Changing a nanobody against phosphoribosyl-ATP pyrophosphatase

The surface that the nanobody covered on its target, phosphoribosyl-ATP pyrophosphatase from Alphaproteobacteria, was mostly helical, with some loop residues and a mixture of charged and nonpolar side chains. Every structure and outcome below came from a model's prediction, and none from an experiment.

Target sequence: MDTLARLEQVIAERRSASPDSSYVAKLNAKGIEAVAQKVGEEAVETIIAALSESREEVIGESADLIFHLLVLLQSRRIKLSEVMEELDRREGTSGLEEKASRKDN

Starting nanobody: QVQLQESGGGLVQPGGSLRLSCAASGLDLDDYIQSWYRQAPGKERELVATTQLGDVFTQYADSVKGRFTISRDNAKNTVSLQMNSLKPEDTAVYYCNLRPRKPRLGENYWGQGTQVTVSS

Predicted complex (target, then binder):
Amino acid sequence: MDTLARLEQVIAERRSASPDSSYVAKLNAKGIEAVAQKVGEEAVETIIAALSESREEVIGESADLIFHLLVLLQSRRIKLSEVMEELDRREGTSGLEEKASRKDN
Amino acid sequence: QVQLQESGGGLVQPGGSLRLSCAASGLDLDDYIQSWYRQAPGKERELVATTQLGDVFTQYADSVKGRFTISRDNAKNTVSLQMNSLKPEDTAVYYCNLRPRKPRLGENYWGQGTQVTVSS
Repeated sequence: MDTLARLEQVIAERRSASPDSSYVAKLNAKGIEAVAQKVGEEAVETIIAALSESREEVIGESADLIFHLLVLLQSRRIKLSEVMEELDRREGTSGLEEKASRKDN
Repeated sequence: QVQLQESGGGLVQPGGSLRLSCAASGLDLDDYIQSWYRQAPGKERELVATTQLGDVFTQYADSVKGRFTISRDNAKNTVSLQMNSLKPEDTAVYYCNLRPRKPRLGENYWGQGTQVTVSS
């Protein structure tokens, strides 16, 4: 029951839908430049919300940003799990480096 | 100037179907949350279906799940409600509602309402 995984699947399903009936298909039909522009716009909106707007607006803009990042990843054929594995690798590398740096007597 | 044109209401027998449409001009549906509300005589207005981002975030009232489908036509800037397996309890005036996804970017708009009557 992972919200991001459900959204990723919906976005993937909507990729092949008609641009006439699907926002995701419409956005993808405009090309990667349009998707990237939406990510940038939502990032700026999130910054503005964090600096001068309510908690609810920060949450809403953050949700829009995350959603459009998922669309961008899909357009480049990158699964969210690949991003999560990179974050896990960074965490695991820190643990392995700590163990490897120990010297015994 | 923003205008909403609702259509598709009428009289239908139980078990029948109707399709409501709400054509918008003067705005971009991508900037709005699209909803259908209904109000039966003597009752409060209730949410029936809502969607944003071209049906990615779609919710239905429990009483209509599996029977009603909200959808969009981007070329016509229109949101629709397909109503199947209609019951007498679905009798109401149905209203199209467009609410800005970001409150600072616009106003809340309501259609004038269209009557749906389900009766033998």

Numbering ran sequentially along each chain, without an antibody scheme. Changed residues always belonged to the binder. Each trial was compared with the reference, the best design up to then.

The first trial combined Leu53→Gly in CDR2 with Arg101→Trp and Arg104→Asp in CDR3. Leu53 had rested against the target's Tyr23 and Phe67, Arg101 had formed a salt bridge with target Asp64, and Arg104 with target Glu45, Glu53 and Glu61. Predicted affinity fell sharply, and the binder could not be placed reliably. Lost packing and an acid facing glutamates were plausible causes, but could not be separated.

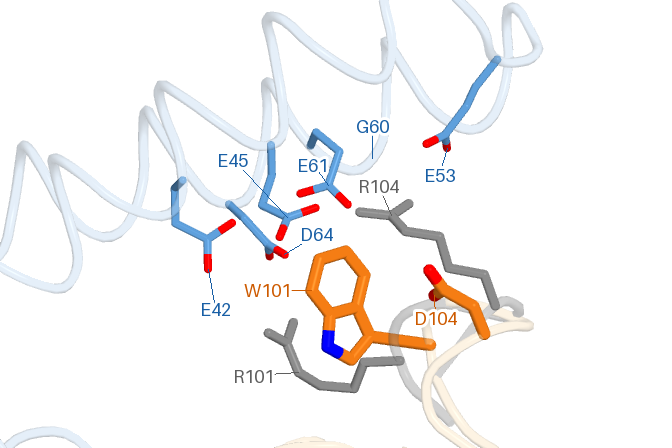
Arg101→Trp and Arg104→Asp, laid onto the earlier pose near target Glu45, Glu53, Glu61 and Asp64, with old side chains gray, new ones orange and target residues blue. Only one of the repeated predictions is pictured each time, with dashes for its possible hydrogen bonds; the description keeps to bonds found in a majority of the models.

Arg101→Gln next tested the partner of target Asp64 alone. Predicted affinity held steady. Glutamine only grazed Asp64, and binder Arg104 lost its bridge to Glu61, so neither pairing seemed essential.

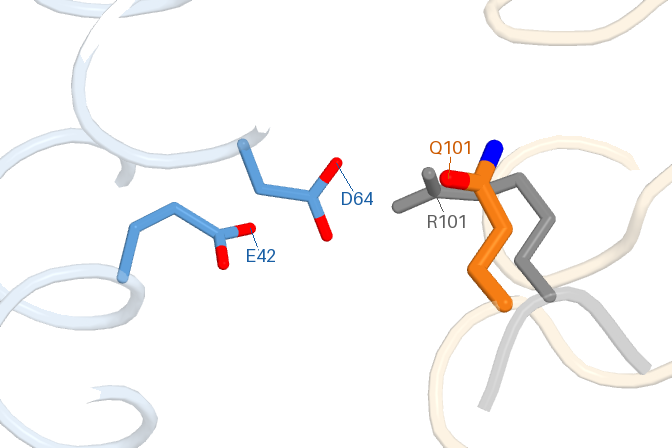
Arg101→Gln beside target Glu42 and Asp64.

Arg101→His put a ring in place of the same salt bridge. The modelled interface was about as good as before. Histidine lay against target Asp64 and hydrogen-bonded to it, while binder Asp55 gained contact with target Ser22.

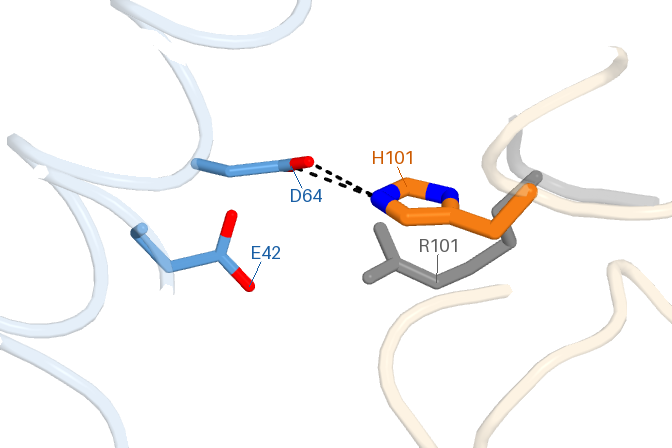
Arg101→His with target Glu42 and Asp64.

The fourth trial joined Asp30→Glu in CDR1 with Asp55→Arg and Phe57→Trp in CDR2. On the target, Asp30 had touched Tyr23 and paired with Lys26, Asp55 had paired with Arg14, and Phe57 had leaned on Leu7 and Phe67. The predicted loss was large, and the binding position became uncertain. Arginine facing Arg14 may have been repelled, though either enlargement could also have contributed.

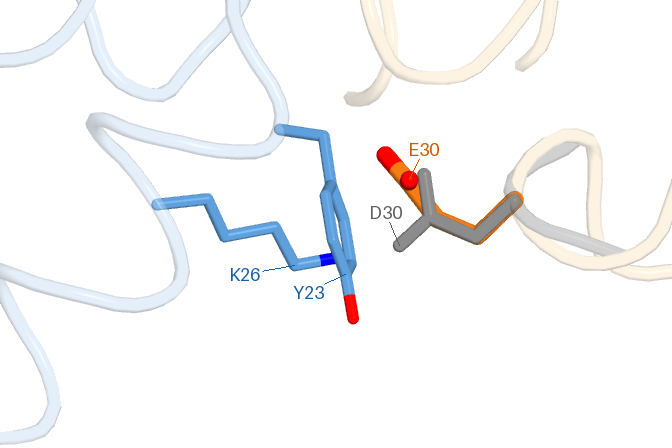
Asp30→Glu near target Tyr23 and Lys26.

Arg101→Lys kept the positive charge that had met target Asp64. Predicted affinity was essentially unchanged. Lysine found no lasting partner, and binder Arg104 again let go of Glu61. Position 101 appeared to contribute little that depended on arginine.

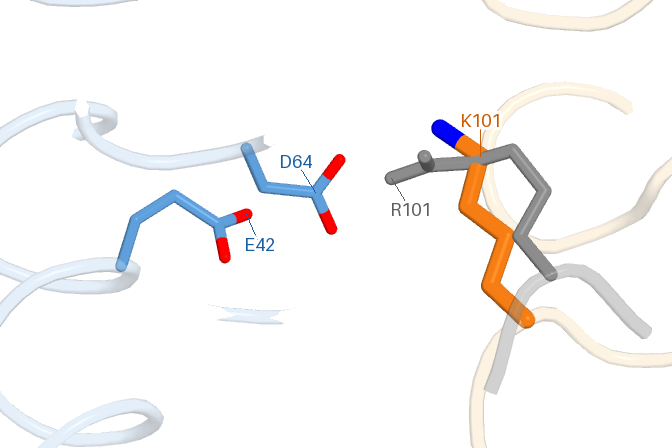
Arg101→Lys near target Glu42 and Asp64.

Arg104→Ile placed a branched hydrocarbon where arginine had bridged target Glu45, Glu53 and Glu61. The modelled interface deteriorated, leaving no dependable arrangement to inspect. Isoleucine probably lacked both the reach and the polar end to engage these carboxylates.

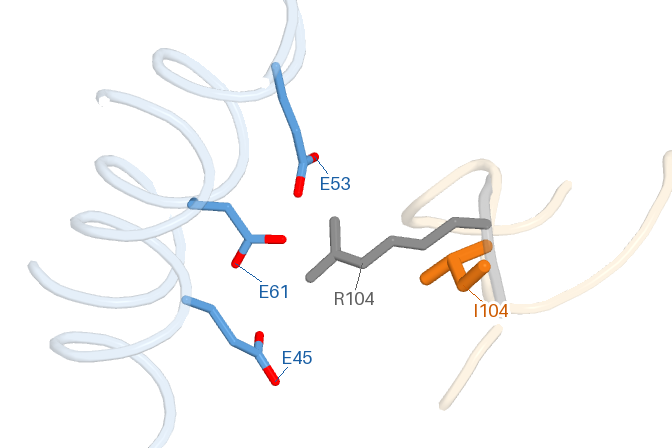
Arg104→Ile with target Glu45, Glu53 and Glu61.

Asp30→Trp exchanged the small acid beside target Tyr23 and Lys26 for a large aromatic group. Predicted affinity decreased, and the model was unsure where the binder sat. Crowding or the missing salt bridge could have been responsible.

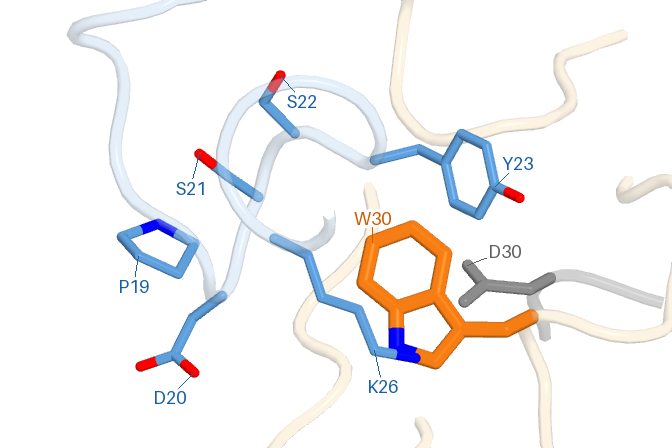
Asp30→Trp beside the target stretch from Pro19 to Tyr23, and Lys26.

Arg104→Val offered a shorter side chain to the target glutamates that arginine had bridged. The result was a predicted loss, with the placement again in doubt. Like isoleucine, valine could not replace arginine's polar interactions, the likely explanation.

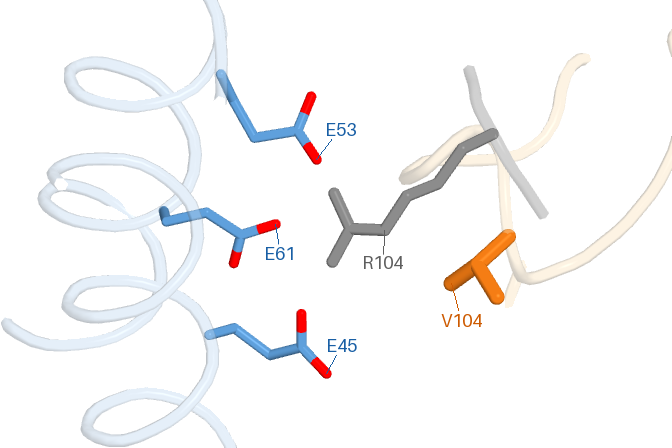
Arg104→Val facing target Glu45, Glu53 and Glu61.

Leu53→Tyr altered the CDR2 residue lying against target Tyr23 and Phe67. Predicted affinity rose, and this design became the reference. Tyrosine kept both contacts, reached target His68 and hydrogen-bonded to Asp64. In CDR3, Arg101 gained a bridge to target Glu42 while Arg104 lost Glu61. A ring tipped with a hydroxyl seemed to suit a site where aromatic residues bordered an acid.

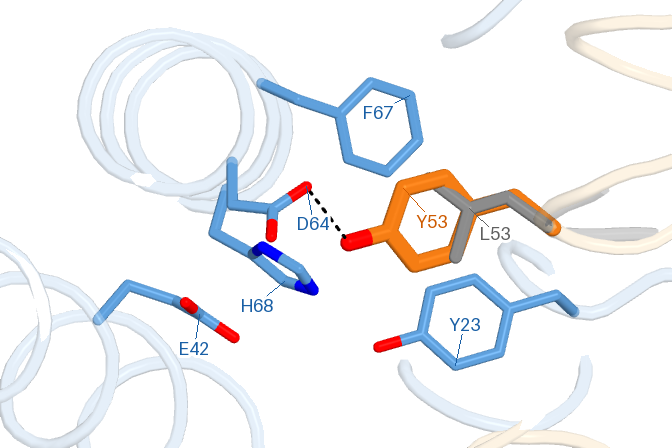
Leu53→Tyr among target Tyr23, Asp64, Phe67 and His68.

Tyr53→Val then shortened the residue touching target Tyr23, Asp64, Phe67 and His68. Predicted affinity fell. Valine retained only Tyr23 and Phe67, supporting the idea that tyrosine's greater reach was useful.

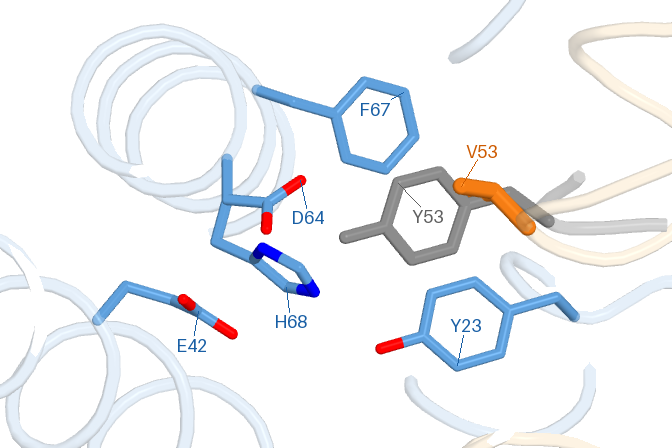
Tyr53→Val with target Tyr23, Asp64, Phe67 and His68.

Lys102→Arg changed a CDR3 residue that, in this reference, paired with target Glu42, Glu61 and Asp64 and lay along Glu45 and Glu61. The modelled interface improved, and the change was carried forward. Arginine bridged Glu42, Glu45 and Glu61, perhaps because its broad guanidinium group could engage neighbouring carboxylates more readily. CDR2 also adjusted: Gln52 hydrogen-bonded to target Asp64, and Asp55 to Ser22 and the backbone of Tyr23, while Tyr53 released Asp64 and His68.

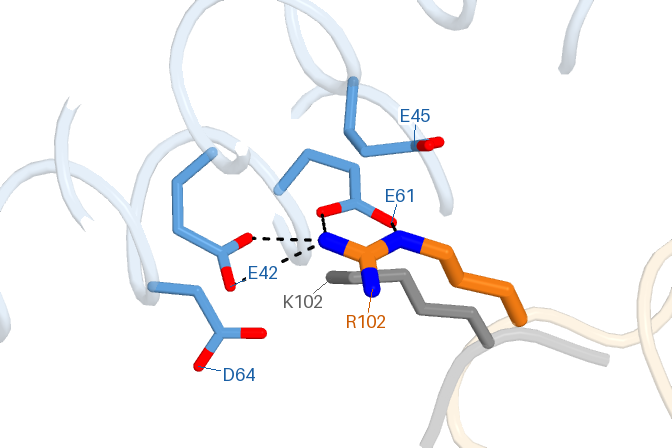
Lys102→Arg among target Glu42, Glu45, Glu61 and Asp64.

Arg104→Lys conserved the charge of a residue now bridging target Glu45 and Glu53. Predicted affinity decreased steeply. Yet lysine kept both bridges and added Glu61. Elsewhere, some contacts formed and others broke, including the bonds from binder Gln52 to target Asp64 and from binder Asp55 to the Tyr23 backbone. The contacts did not explain so large a loss, but charge alone was apparently insufficient here.

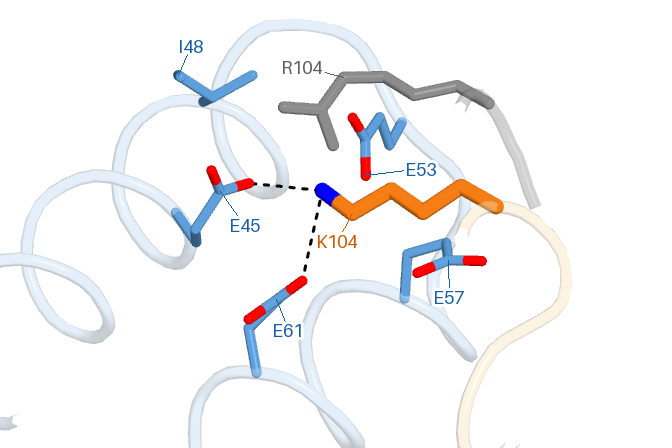
Arg104→Lys near target Glu45, Ile48, Glu53 and Glu61.

Val56→Met lengthened a CDR2 side chain that touched target Phe67. There was no clear predicted gain or loss, and valine stayed. Methionine also reached target Val10, but binder Gln52 lost Asp64 and Arg101 lost Glu42, possibly offsetting the added packing.

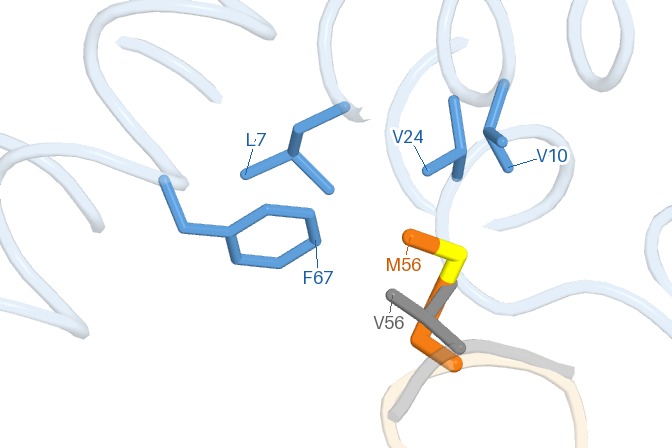
Val56→Met beside target Leu7, Val10, Val24 and Phe67.

Pro103→Gln replaced a CDR3 residue that only brushed target Glu57. Predicted affinity remained level. Glutamine made equally faint contact, as might be expected at the margin of an interface.

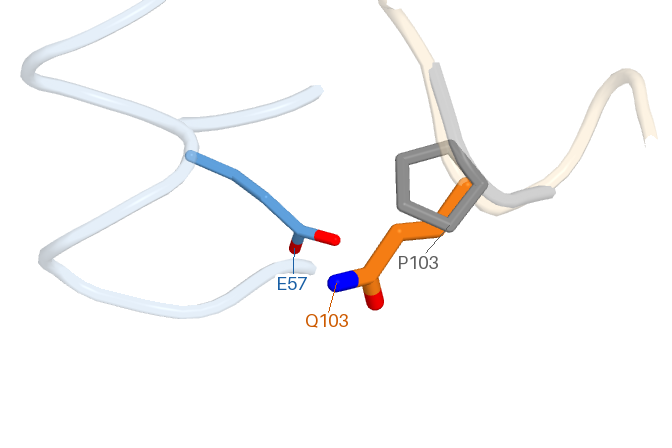
Pro103→Gln near target Glu57.

Asp55→Asn removed the charge from a residue that paired with target Arg14 and hydrogen-bonded to Ser22 and the Tyr23 backbone. The modelled interface deteriorated. Asparagine still hydrogen-bonded to Arg14, but the salt bridge and both loop-side bonds were gone, and binder Tyr53's renewed contacts with Asp64 and His68 did not compensate. The carboxylate probably mattered both as a charge and as a hydrogen-bond acceptor.

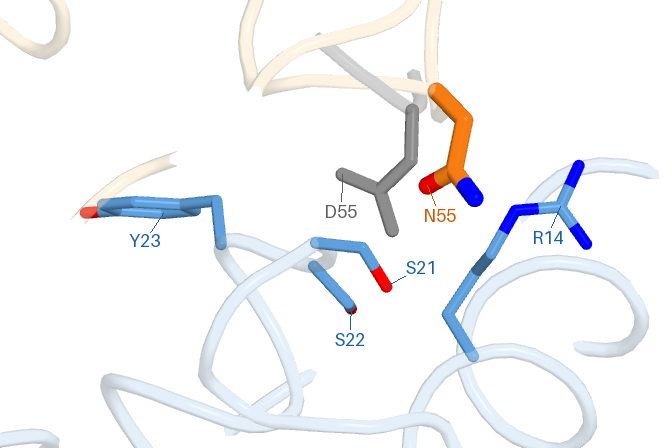
Asp55→Asn with target Arg14, Ser22 and Tyr23.

Tyr53→Ser, Val56→Phe and Arg104→Asn were tried together. Tyr53 had contacted target Tyr23 and Phe67, Val56 had touched Phe67, and Arg104 had bridged Glu45 and Glu53. A large predicted loss followed, with no trustworthy placement. This agreed with earlier trials that shrank Tyr53 or replaced Arg104, but left the effect of phenylalanine unknown.

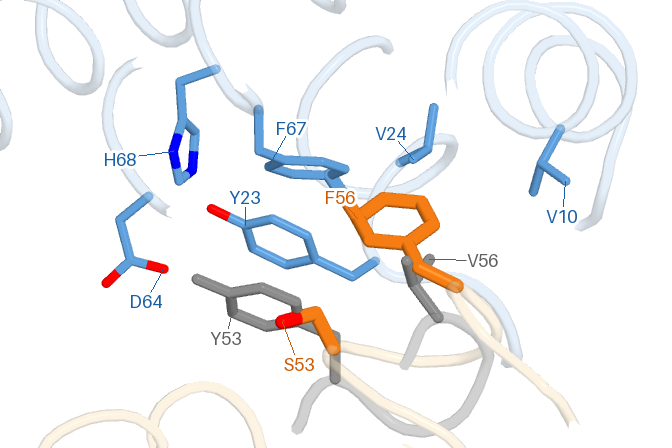
Val56→Phe and Tyr53→Ser near target Val10, Tyr23, Asp64 and Phe67.

Another trial combined Gln34→Ser in CDR1 with Gln52→Arg and Val56→Met in CDR2. Gln34 had no lasting target contact, Gln52 hydrogen-bonded to target Asp64, and Val56 touched Phe67. Predicted affinity increased, and all three changes were kept. Ser34 made no steady contact, Arg52 formed a salt bridge with Asp64, and Met56 nestled against target Val10, Arg14, Val24 and Phe67. Binder Tyr53 regained Asp64 and His68. The new charge pair and fuller packing may have worked together, but methionine alone had been neutral and the other changes were never isolated.

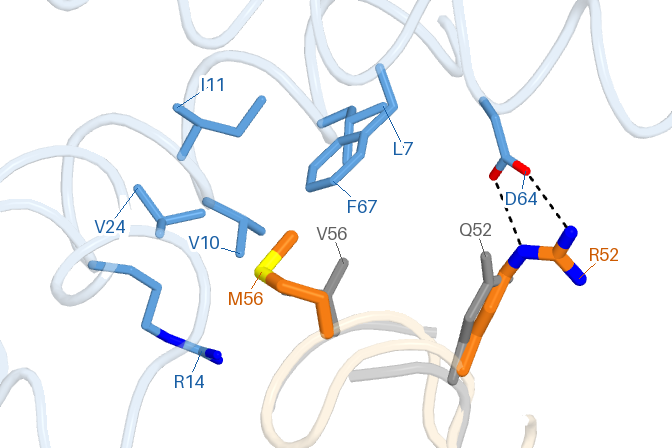
Val56→Met and Gln52→Arg among target Val10, Arg14, Val24, Asp64 and Phe67.

This design was the best overall, carrying Gln34→Ser, Gln52→Arg, Leu53→Tyr, Val56→Met and Lys102→Arg. Its interface was modelled with confidence and represented a large predicted gain over the start.

Final nanobody: QVQLQESGGGLVQPGGSLRLSCAASGLDLDDYISSWYRQAPGKERELVATTRYGDMFTQYADSVKGRFTISRDNAKNTVSLQMNSLKPEDTAVYYCNLRPRRPRLGENYWGQGTQVTVSS

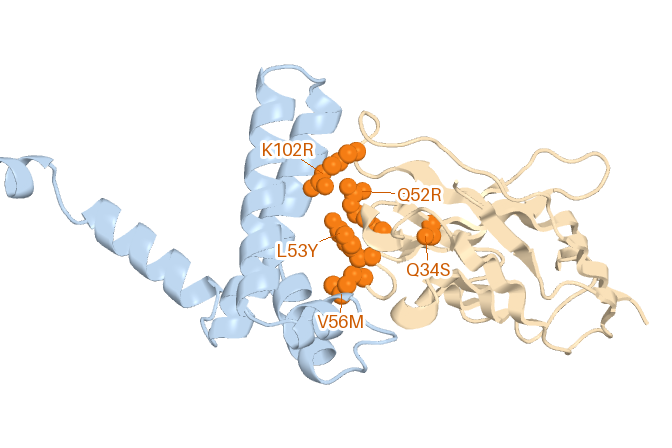
The final complex, with the target pale blue, the binder pale orange and side chains differing from the start as orange spheres.

The predictions favored a binder matched to three regions of the target. On the nonpolar patch around Leu7, Val10, Tyr23 and Phe67, they favored tyrosine at binder position 53, accompanied in the best design by Met56 and Phe57. Against the acidic region of Glu42, Glu45, Glu53, Glu61 and Asp64, they favored arginine specifically at binder positions 102 and 104, with Arg52 supported only in combination. Opposite the target's basic Arg14 and Lys26, they favored keeping binder Asp55 and Asp30. The framework's Asn74 bonded to the target backbone at Pro19 and Asp20 but was never varied, while positions 101 and 103 tolerated the single changes tried. The predictions weighed against shrinking residue 53, neutralizing residue 55, placing tryptophan at 30, or replacing Arg104, even with lysine.